The binder in this design run covered a patch of bacterial lactoylglutathione lyase made of two helices and the loops and strands beside them. The patch offered hydrophobic side chains to rest against, charged ones to pair with, and backbone groups available for hydrogen bonds.

The target sequence: MNPNIYPTRLLHTMLRVGNLDKSIAFYTQLLGMKLLHSQEYPEGEYTLAFVGYQDEADSTVLELTYNWGKQHYDIGTAFGHLALATDDIYATCEALAAEGVNITRPPGPMKDDASIVIAFLEDPDGYKIELIQRK

The starting design, a 68-residue minibinder: GEPSEEEILEMLAKYRKALRAMLREAAKEKGGKLSFDEIYEVFKKTKKEMAKEYPKMVEFLDKNGYPV

Modelled complex:
């Protein structure tokens, strides 16, 4: 057996957020994730919240970082999006729209590859989220 | 005892139904599409209203990280 010298999983990706409670509500109430845990770090003056569809032991999750007192960030031009899978993207987007979510790109085939069906929305800080139909 | 996975799904469905009704009411009152800030205020109002009628359900969902 070869020694395992490589990392084995993507545990999480981190987003800096301007209002932690609003971001938690967005990912849990509108996107159906669970709040897995949250913790304050007073020495560093920040709070972390982890949201996901399953525990970090079994899936990749989101780390939401609130730096105390900082409500706005410049996302820049290099960040693209997070991608979430859904079984029926049209049903998903219909449900989100019924709950008042603004779908910034309606579900439909990708322009450069029609076999891929996508949609886009934005979170409260303007981070883009791609929905991709899987299955 | 602790609720089953099916009972938890039923609690979530009940909560989601109430939330959708509250969002529809708020959109009608505004006469248009809600901003996320307005949706977030509806989330808070929905939790308050549901906690009055189903306090144990809301407490359980909240304590265990389910969306409320």
């Amino acid at each position: 057996m070869n020694p395992n010298i490589y990392p084995t999983r993507l545990l999480h990706t981190m987003l800096r957020v301007g209002n932690l409670d609003k971001s938690i509500a967005f990912y849990t109430q509108l996107l159906g994730m669970k709040l897995l845990h949250s913790q304050e770090y007073p020495e560093g003056e920040y709070t972390l919240a982890f949201v996901g569809y399953q525990d970090e032991a079994d899936s990749t999750v989101l780390e939401l970082t609130y730096n105390w007192g900082k409500q706005h960030y410049d996302i820049g031009t290099a960040f693209g999006h997070l991608a979430l899978a859904t079984d029926d993207i049209y049903a998903t987007c219909e449900a989100l729209a019924a709950e008042g979510v603004n779908i910034t790109r309606p579900p439909g085939p990708m322009k450069d590859d029609a076999s891929i069906v996508i949609a886009f929305l934005e979170d409260p800080d303007g981070y883009k989220i791609e929905l991709i139909q899987r299955k | 005892g602790e609720p089953s996975e099916e009972e938890i799904l039923e609690m979530l469905a009940k909560y989601r139904k109430a939330l959708r009704a509250m969002l529809r009411e708020a959109a009608k009152e505004k006469g248009g599409k809600l901003s996320f800030d307005e949706i977030y205020e509806v989330f808070k109002k929905t939790k308050k209203e549901m906690a009055k009628e189903y306090p144990k359900m809301v407490e359980f969902l909240d304590k265990n990280g389910y969306p409320v």

All structures here were modeled, so every effect on binding is a prediction rather than a measurement. At each step, a script mutated the best design so far, and the mutations were carried forward only if the variant ranked better. Mutated residues always belong to the binder, and the partners they touch belong to the target.

The first step combined I39R, F43L and G65I. In the binder's second helix, I39 had rested on target G100 and F43 on A25, Q29 and L30, while loop residue G65 shared a backbone hydrogen bond with L35. The variant ranked worse and could not be placed reliably. Putting a charge in place of isoleucine may have hurt, though the three effects could not be separated.

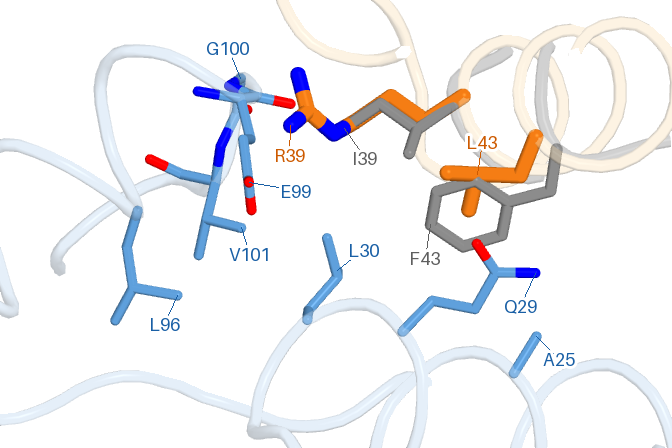
F43L and I39R are overlaid on the earlier pose near target Q29, L30 and G100, with old side chains gray, new ones orange and target residues blue. Dashes in these pictures mark polar contacts in a single prediction; only those that persist from model to model count as bonds in the text.

Next, R20E reversed the charge of a first-helix arginine that formed a salt bridge with target E99. Predicted affinity decreased, and no clear binding position emerged. Trading attraction for repulsion, with nothing to compensate, was a plausible cause.

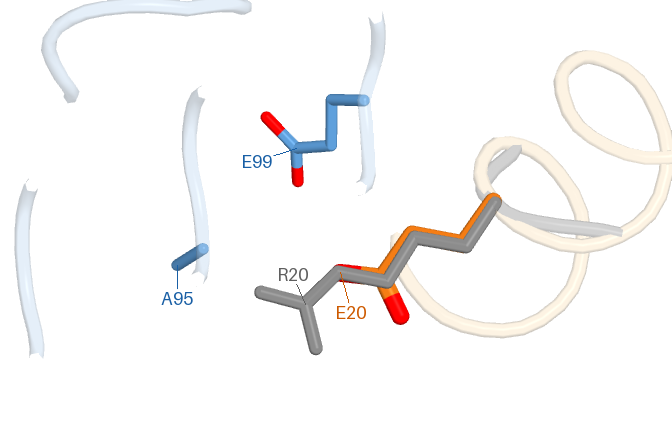
R20E is laid onto the earlier pose beside target A95 and E99.

L19H, R20D and L23H then changed the same helix, where L19 grazed target Q29 and both R20 and L23 lay against E99. This design ranked about the same and was not kept. D20 sat near the like charge of E99, but H19 hydrogen-bonded to that glutamate and H23 leaned on it, perhaps offsetting the repulsion. Elsewhere, binder K33 lost its hydrogen bond to N102.

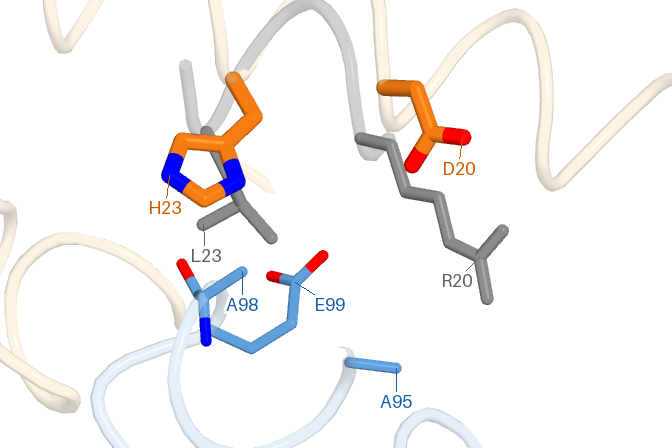
R20D and L23H are shown with target A95, A98 and E99.

L23A, D37A and I39L altered a leucine touching target E99, an aspartate paired with K22 and the isoleucine over G100. The result was predicted to bind more weakly, with its placement uncertain. The two alanines may have given up useful packing and a salt bridge.

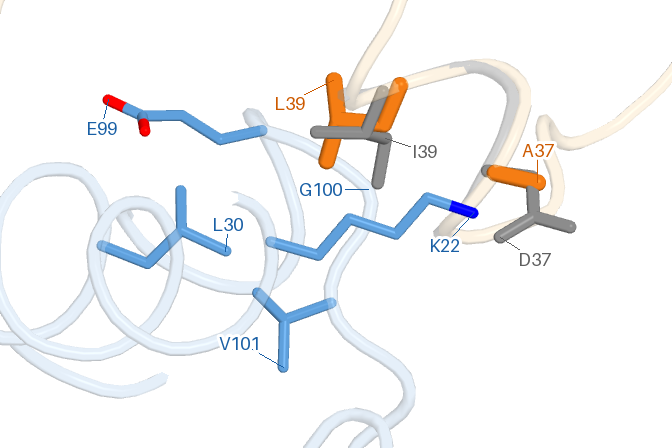
I39L and D37A appear with target K22, L30 and G100.

On its own, L23F put an aromatic ring where leucine had met target E99. It was predicted to impair binding and gave no trustworthy pose. Phenylalanine may have been too bulky for that spot.

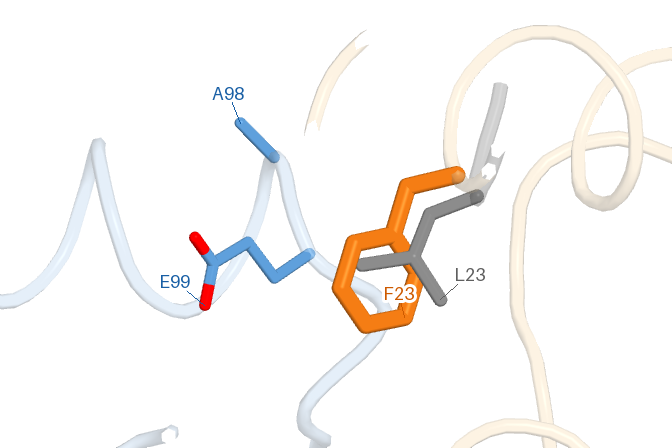
L23F is shown beside target A98 and E99.

The next mutations were R16N, P67L and V68T. R16 had engaged target E99 and the backbone of Q29; in the binder's tail, P67 lay on T28 and Q29, and the backbone of V68 hydrogen-bonded to Q29. The design ranked worse. Without a dependable pose, the loss of the arginine's reach and charge was only a possible explanation.

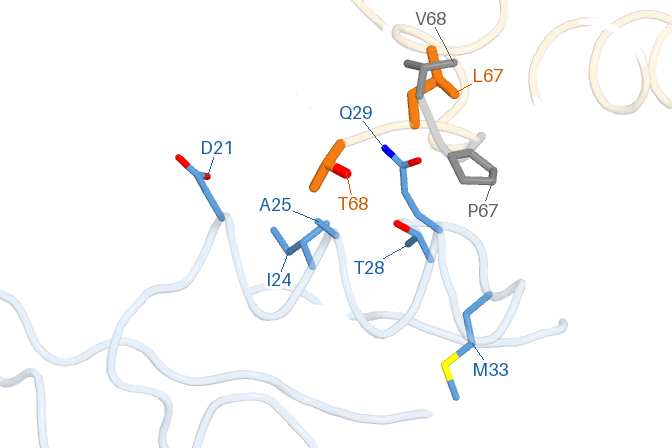
V68T and P67L are overlaid on the earlier pose near target A25, T28 and Q29.

F36R, F43L and P67E followed. F36 had nestled among target K22, F26, L30 and P124, while F43 and P67 both touched Q29. Predicted affinity fell, and the binder's position was unresolved. Introducing charges at two nonpolar contacts was a likely cost.

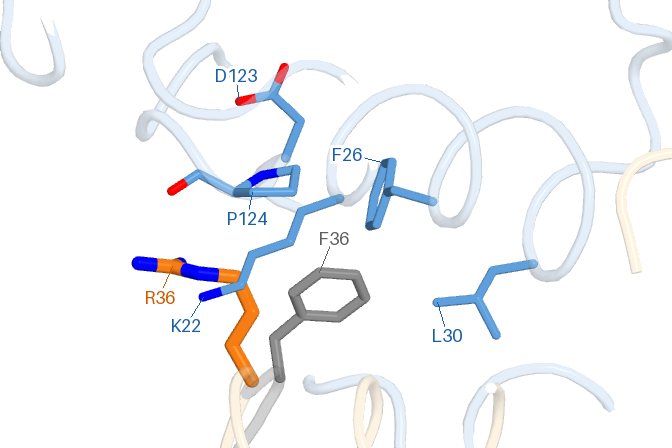
F36R is laid onto the earlier pose among target K22, F26, L30 and P124.

Another combination, F36W, I39T and P67S, changed the ring against target F26, the isoleucine on G100 and the proline on T28 and Q29. Weaker binding was predicted, without a convincing pose. Tryptophan may have crowded its site, or the two small polar residues may have packed poorly.

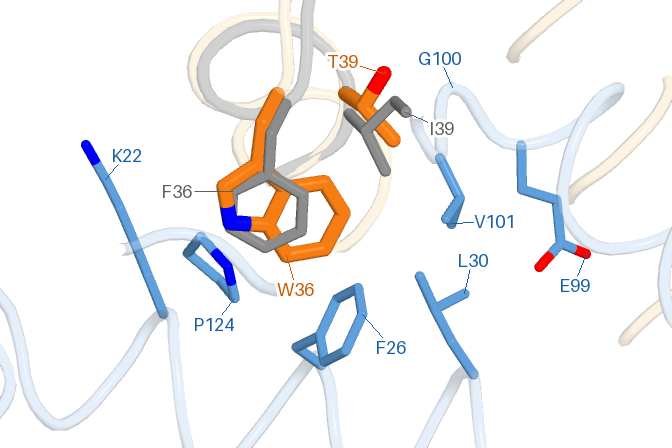
F36W and I39T appear with target F26, L30, G100 and P124.

Y40A removed a second-helix ring that covered target D21, K22 and A25. This single mutation ranked worse and left the pose in doubt. Alanine probably could not replace the tyrosine's broad contact with the target helix.

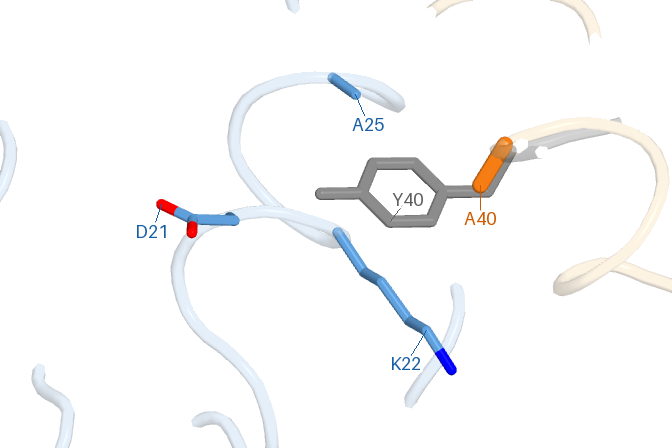
Y40A is overlaid on the earlier pose beside target D21, K22 and A25.

K33F, F36E and G65I replaced the lysine bonded to target N102, the ring against F26 and L30, and the glycine bonded to L35. Together they were predicted to impair binding, and no reliable complex emerged. Glutamate may have suited its hydrophobic neighbors poorly, although either loop mutation could also have mattered.

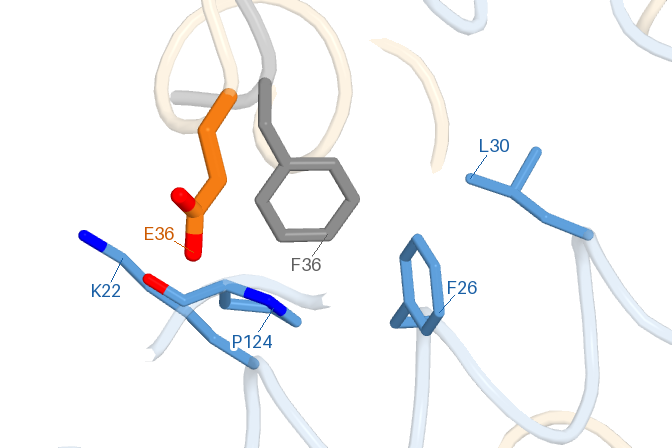
F36E is laid onto the earlier pose near target F26, L30 and P124.

R16E, R20M and F43M exchanged both arginines paired with target E99, along with the ring over A25, Q29 and L30. Predicted affinity decreased, with no settled placement. Losing both positive charges near E99 could have contributed.

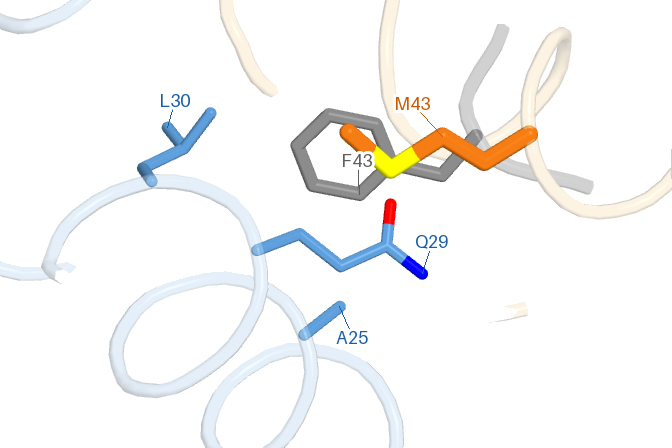
F43M is shown with target A25, Q29 and L30.

Then came R16I, F36L and Y66F, at residues whose target partners included E99, F26 and K34, respectively. The ranking was essentially unchanged, so the starting design remained the best so far. The binder had moved, however: I16 now met target C93, E94, I103 and P107, L36 met P109 and A114, and F66 met P106. A similar rank in a different pose said little about the original interface.

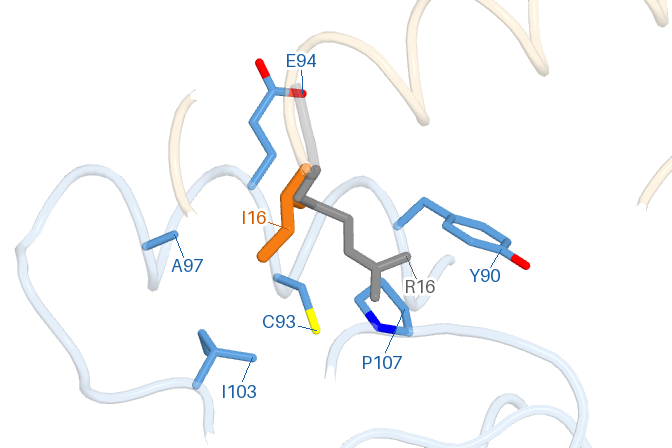
R16I is shown near target C93, E94, I103 and P107, with the old binder laid onto the new pose.

F36H alone swapped the phenylalanine among target K22, F26, L30 and P124 for a smaller, polar ring. The variant was predicted to bind far more tightly and became the best design so far. H36 lay against F26, D123 and P124 and hydrogen-bonded to the backbone of E122 and D123. Histidine probably suited this site because it combined compact ring packing with well-placed polar atoms.

Contacts shifted elsewhere too. Binder L19 settled on target Q29, binder R24 reached A98, and binder L34 formed a backbone hydrogen bond with G100, which I39 no longer touched.

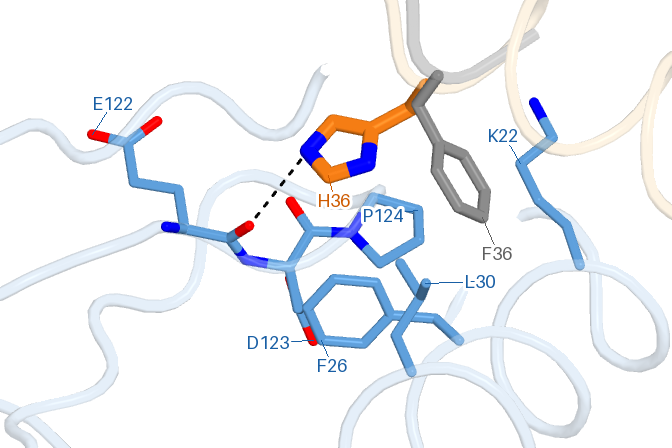
F36H is shown with target F26, E122, D123 and P124.

With H36 in place, R20T, Y40K and F43K replaced the arginine paired with target E99 and the two rings flanking A25. The design ranked worse and adopted another pose. T20 touched target W68, K43 paired with target E40, and K40 had no consistent partner. The lysines probably could not reproduce the packing of the rings.

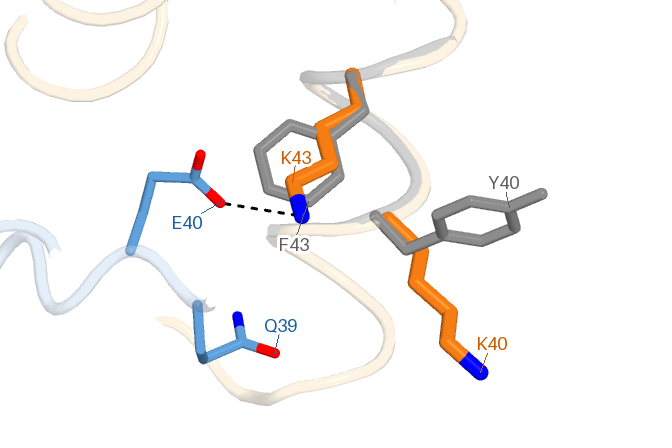
F43K and Y40K appear with target Q39 and E40, with the old binder laid onto the new pose.

H36F, Y40A and F43V changed the histidine bonded to the target's E122 and D123 backbone and the same two rings near A25. This variant was predicted to bind more weakly. F36 kept the packing but lacked the hydrogen bonds, A40 only brushed K22, and V43 scarcely reached A25. Binder I39 also lost V101, and any of these losses might have mattered.

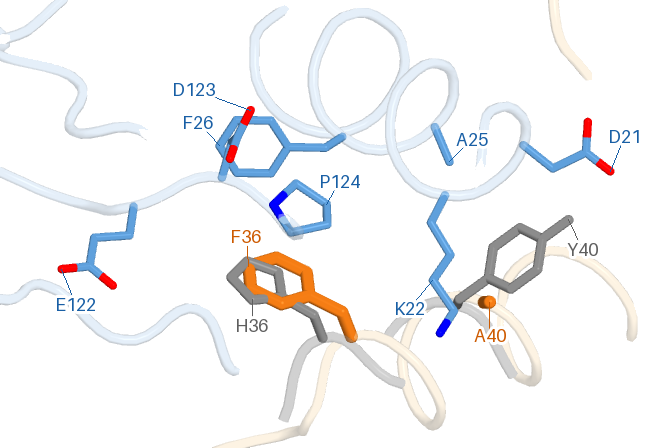
H36F and Y40A are shown with target K22, F26, E122 and D123.

The next step made L34G, I39F and F43Y. L34 had held target G100, I39 had rested on L30 and V101, and F43 had covered A25, Q29 and L30. Predicted affinity decreased sharply, and no credible pose remained. A more flexible loop or crowding by the larger side chains could have been responsible.

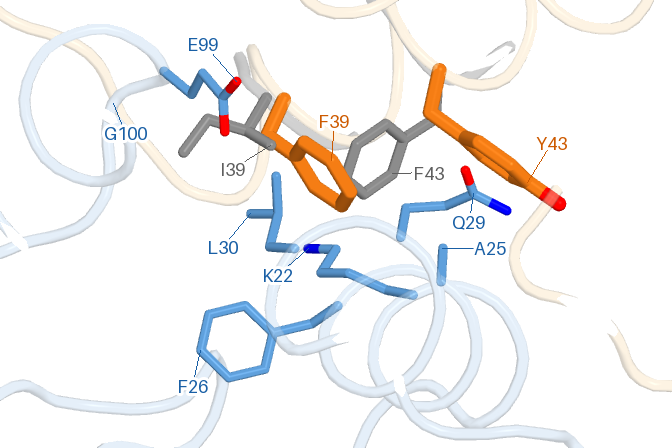
I39F and F43Y appear with target A25, Q29, L30 and G100.

F43L, F60Q and P67I changed the ring over target A25, Q29 and L30, a third-helix residue with no stable target contact, and the proline on T28. The design ranked far better, and all three mutations joined H36 in the best design so far. L43 kept the same partners, I67 lay against Q29, and binder V68 gained contacts with target I24 and A25.

Replacing proline may have let the tail fit more closely. Still, no mutation was tested alone, F43L had also appeared in two worse-ranked variants, and the contacts revealed no role for Q60.

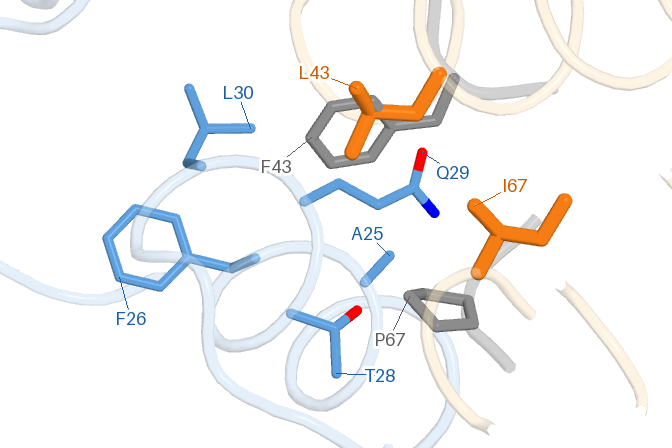
F43L and P67I are shown with target A25, T28, Q29 and L30.

D37E, L43I and I67P then altered the aspartate paired with target K22, the leucine on A25, Q29 and L30, and the isoleucine on Q29. They were predicted to impair binding greatly and were discarded. E37 kept the salt bridge, but I43 lost L30, P67 only skimmed Q29, and binder V68 left A25. Poorer packing seemed to outweigh a new hydrogen bond from binder R16 to the backbone of T28.

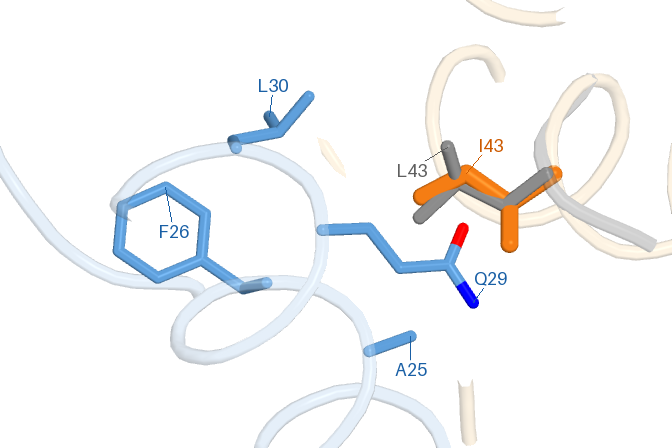
L43I is shown with target A25, F26, Q29 and L30.

The best design overall carried F36H, F43L, F60Q and P67I. It ranked far better than the start, and its interface was predicted with confidence.

Its sequence: GEPSEEEILEMLAKYRKALRAMLREAAKEKGGKLSHDEIYEVLKKTKKEMAKEYPKMVEQLDKNGYIV

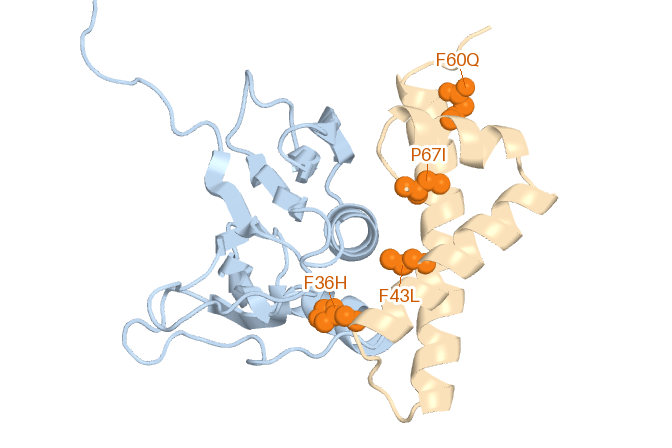
The whole final complex is shown with the target pale blue, the binder pale orange and the side chains that differ from the start as orange spheres.

For this target, the predictions most clearly favored histidine at binder position 36, where a compact ring could rest on target F26 and P124 while hydrogen-bonding to the backbone of E122 and D123. Along the same binder helix, they favored a broad side chain such as tyrosine at 40. With less direct evidence, they supported an acid at 37 facing target K22, isoleucine at 39 and leucine at 43 against L30, and a hydrophobic tail at 67 and 68 along target I24, A25 and Q29.

Across the patch, the preferred design kept binder R20 and L23 against target E99, while binder K33 and L34 hydrogen-bonded to N102 and G100. Single mutations argued against an uncompensated acid at 20, phenylalanine at 23 and alanine at 40. Combined mutations suggested, more tentatively, avoiding charged replacements such as arginine, lysine or glutamate at 36, 39, 40 and 43, extra bulk at 39 and 43, and a return to proline at 67.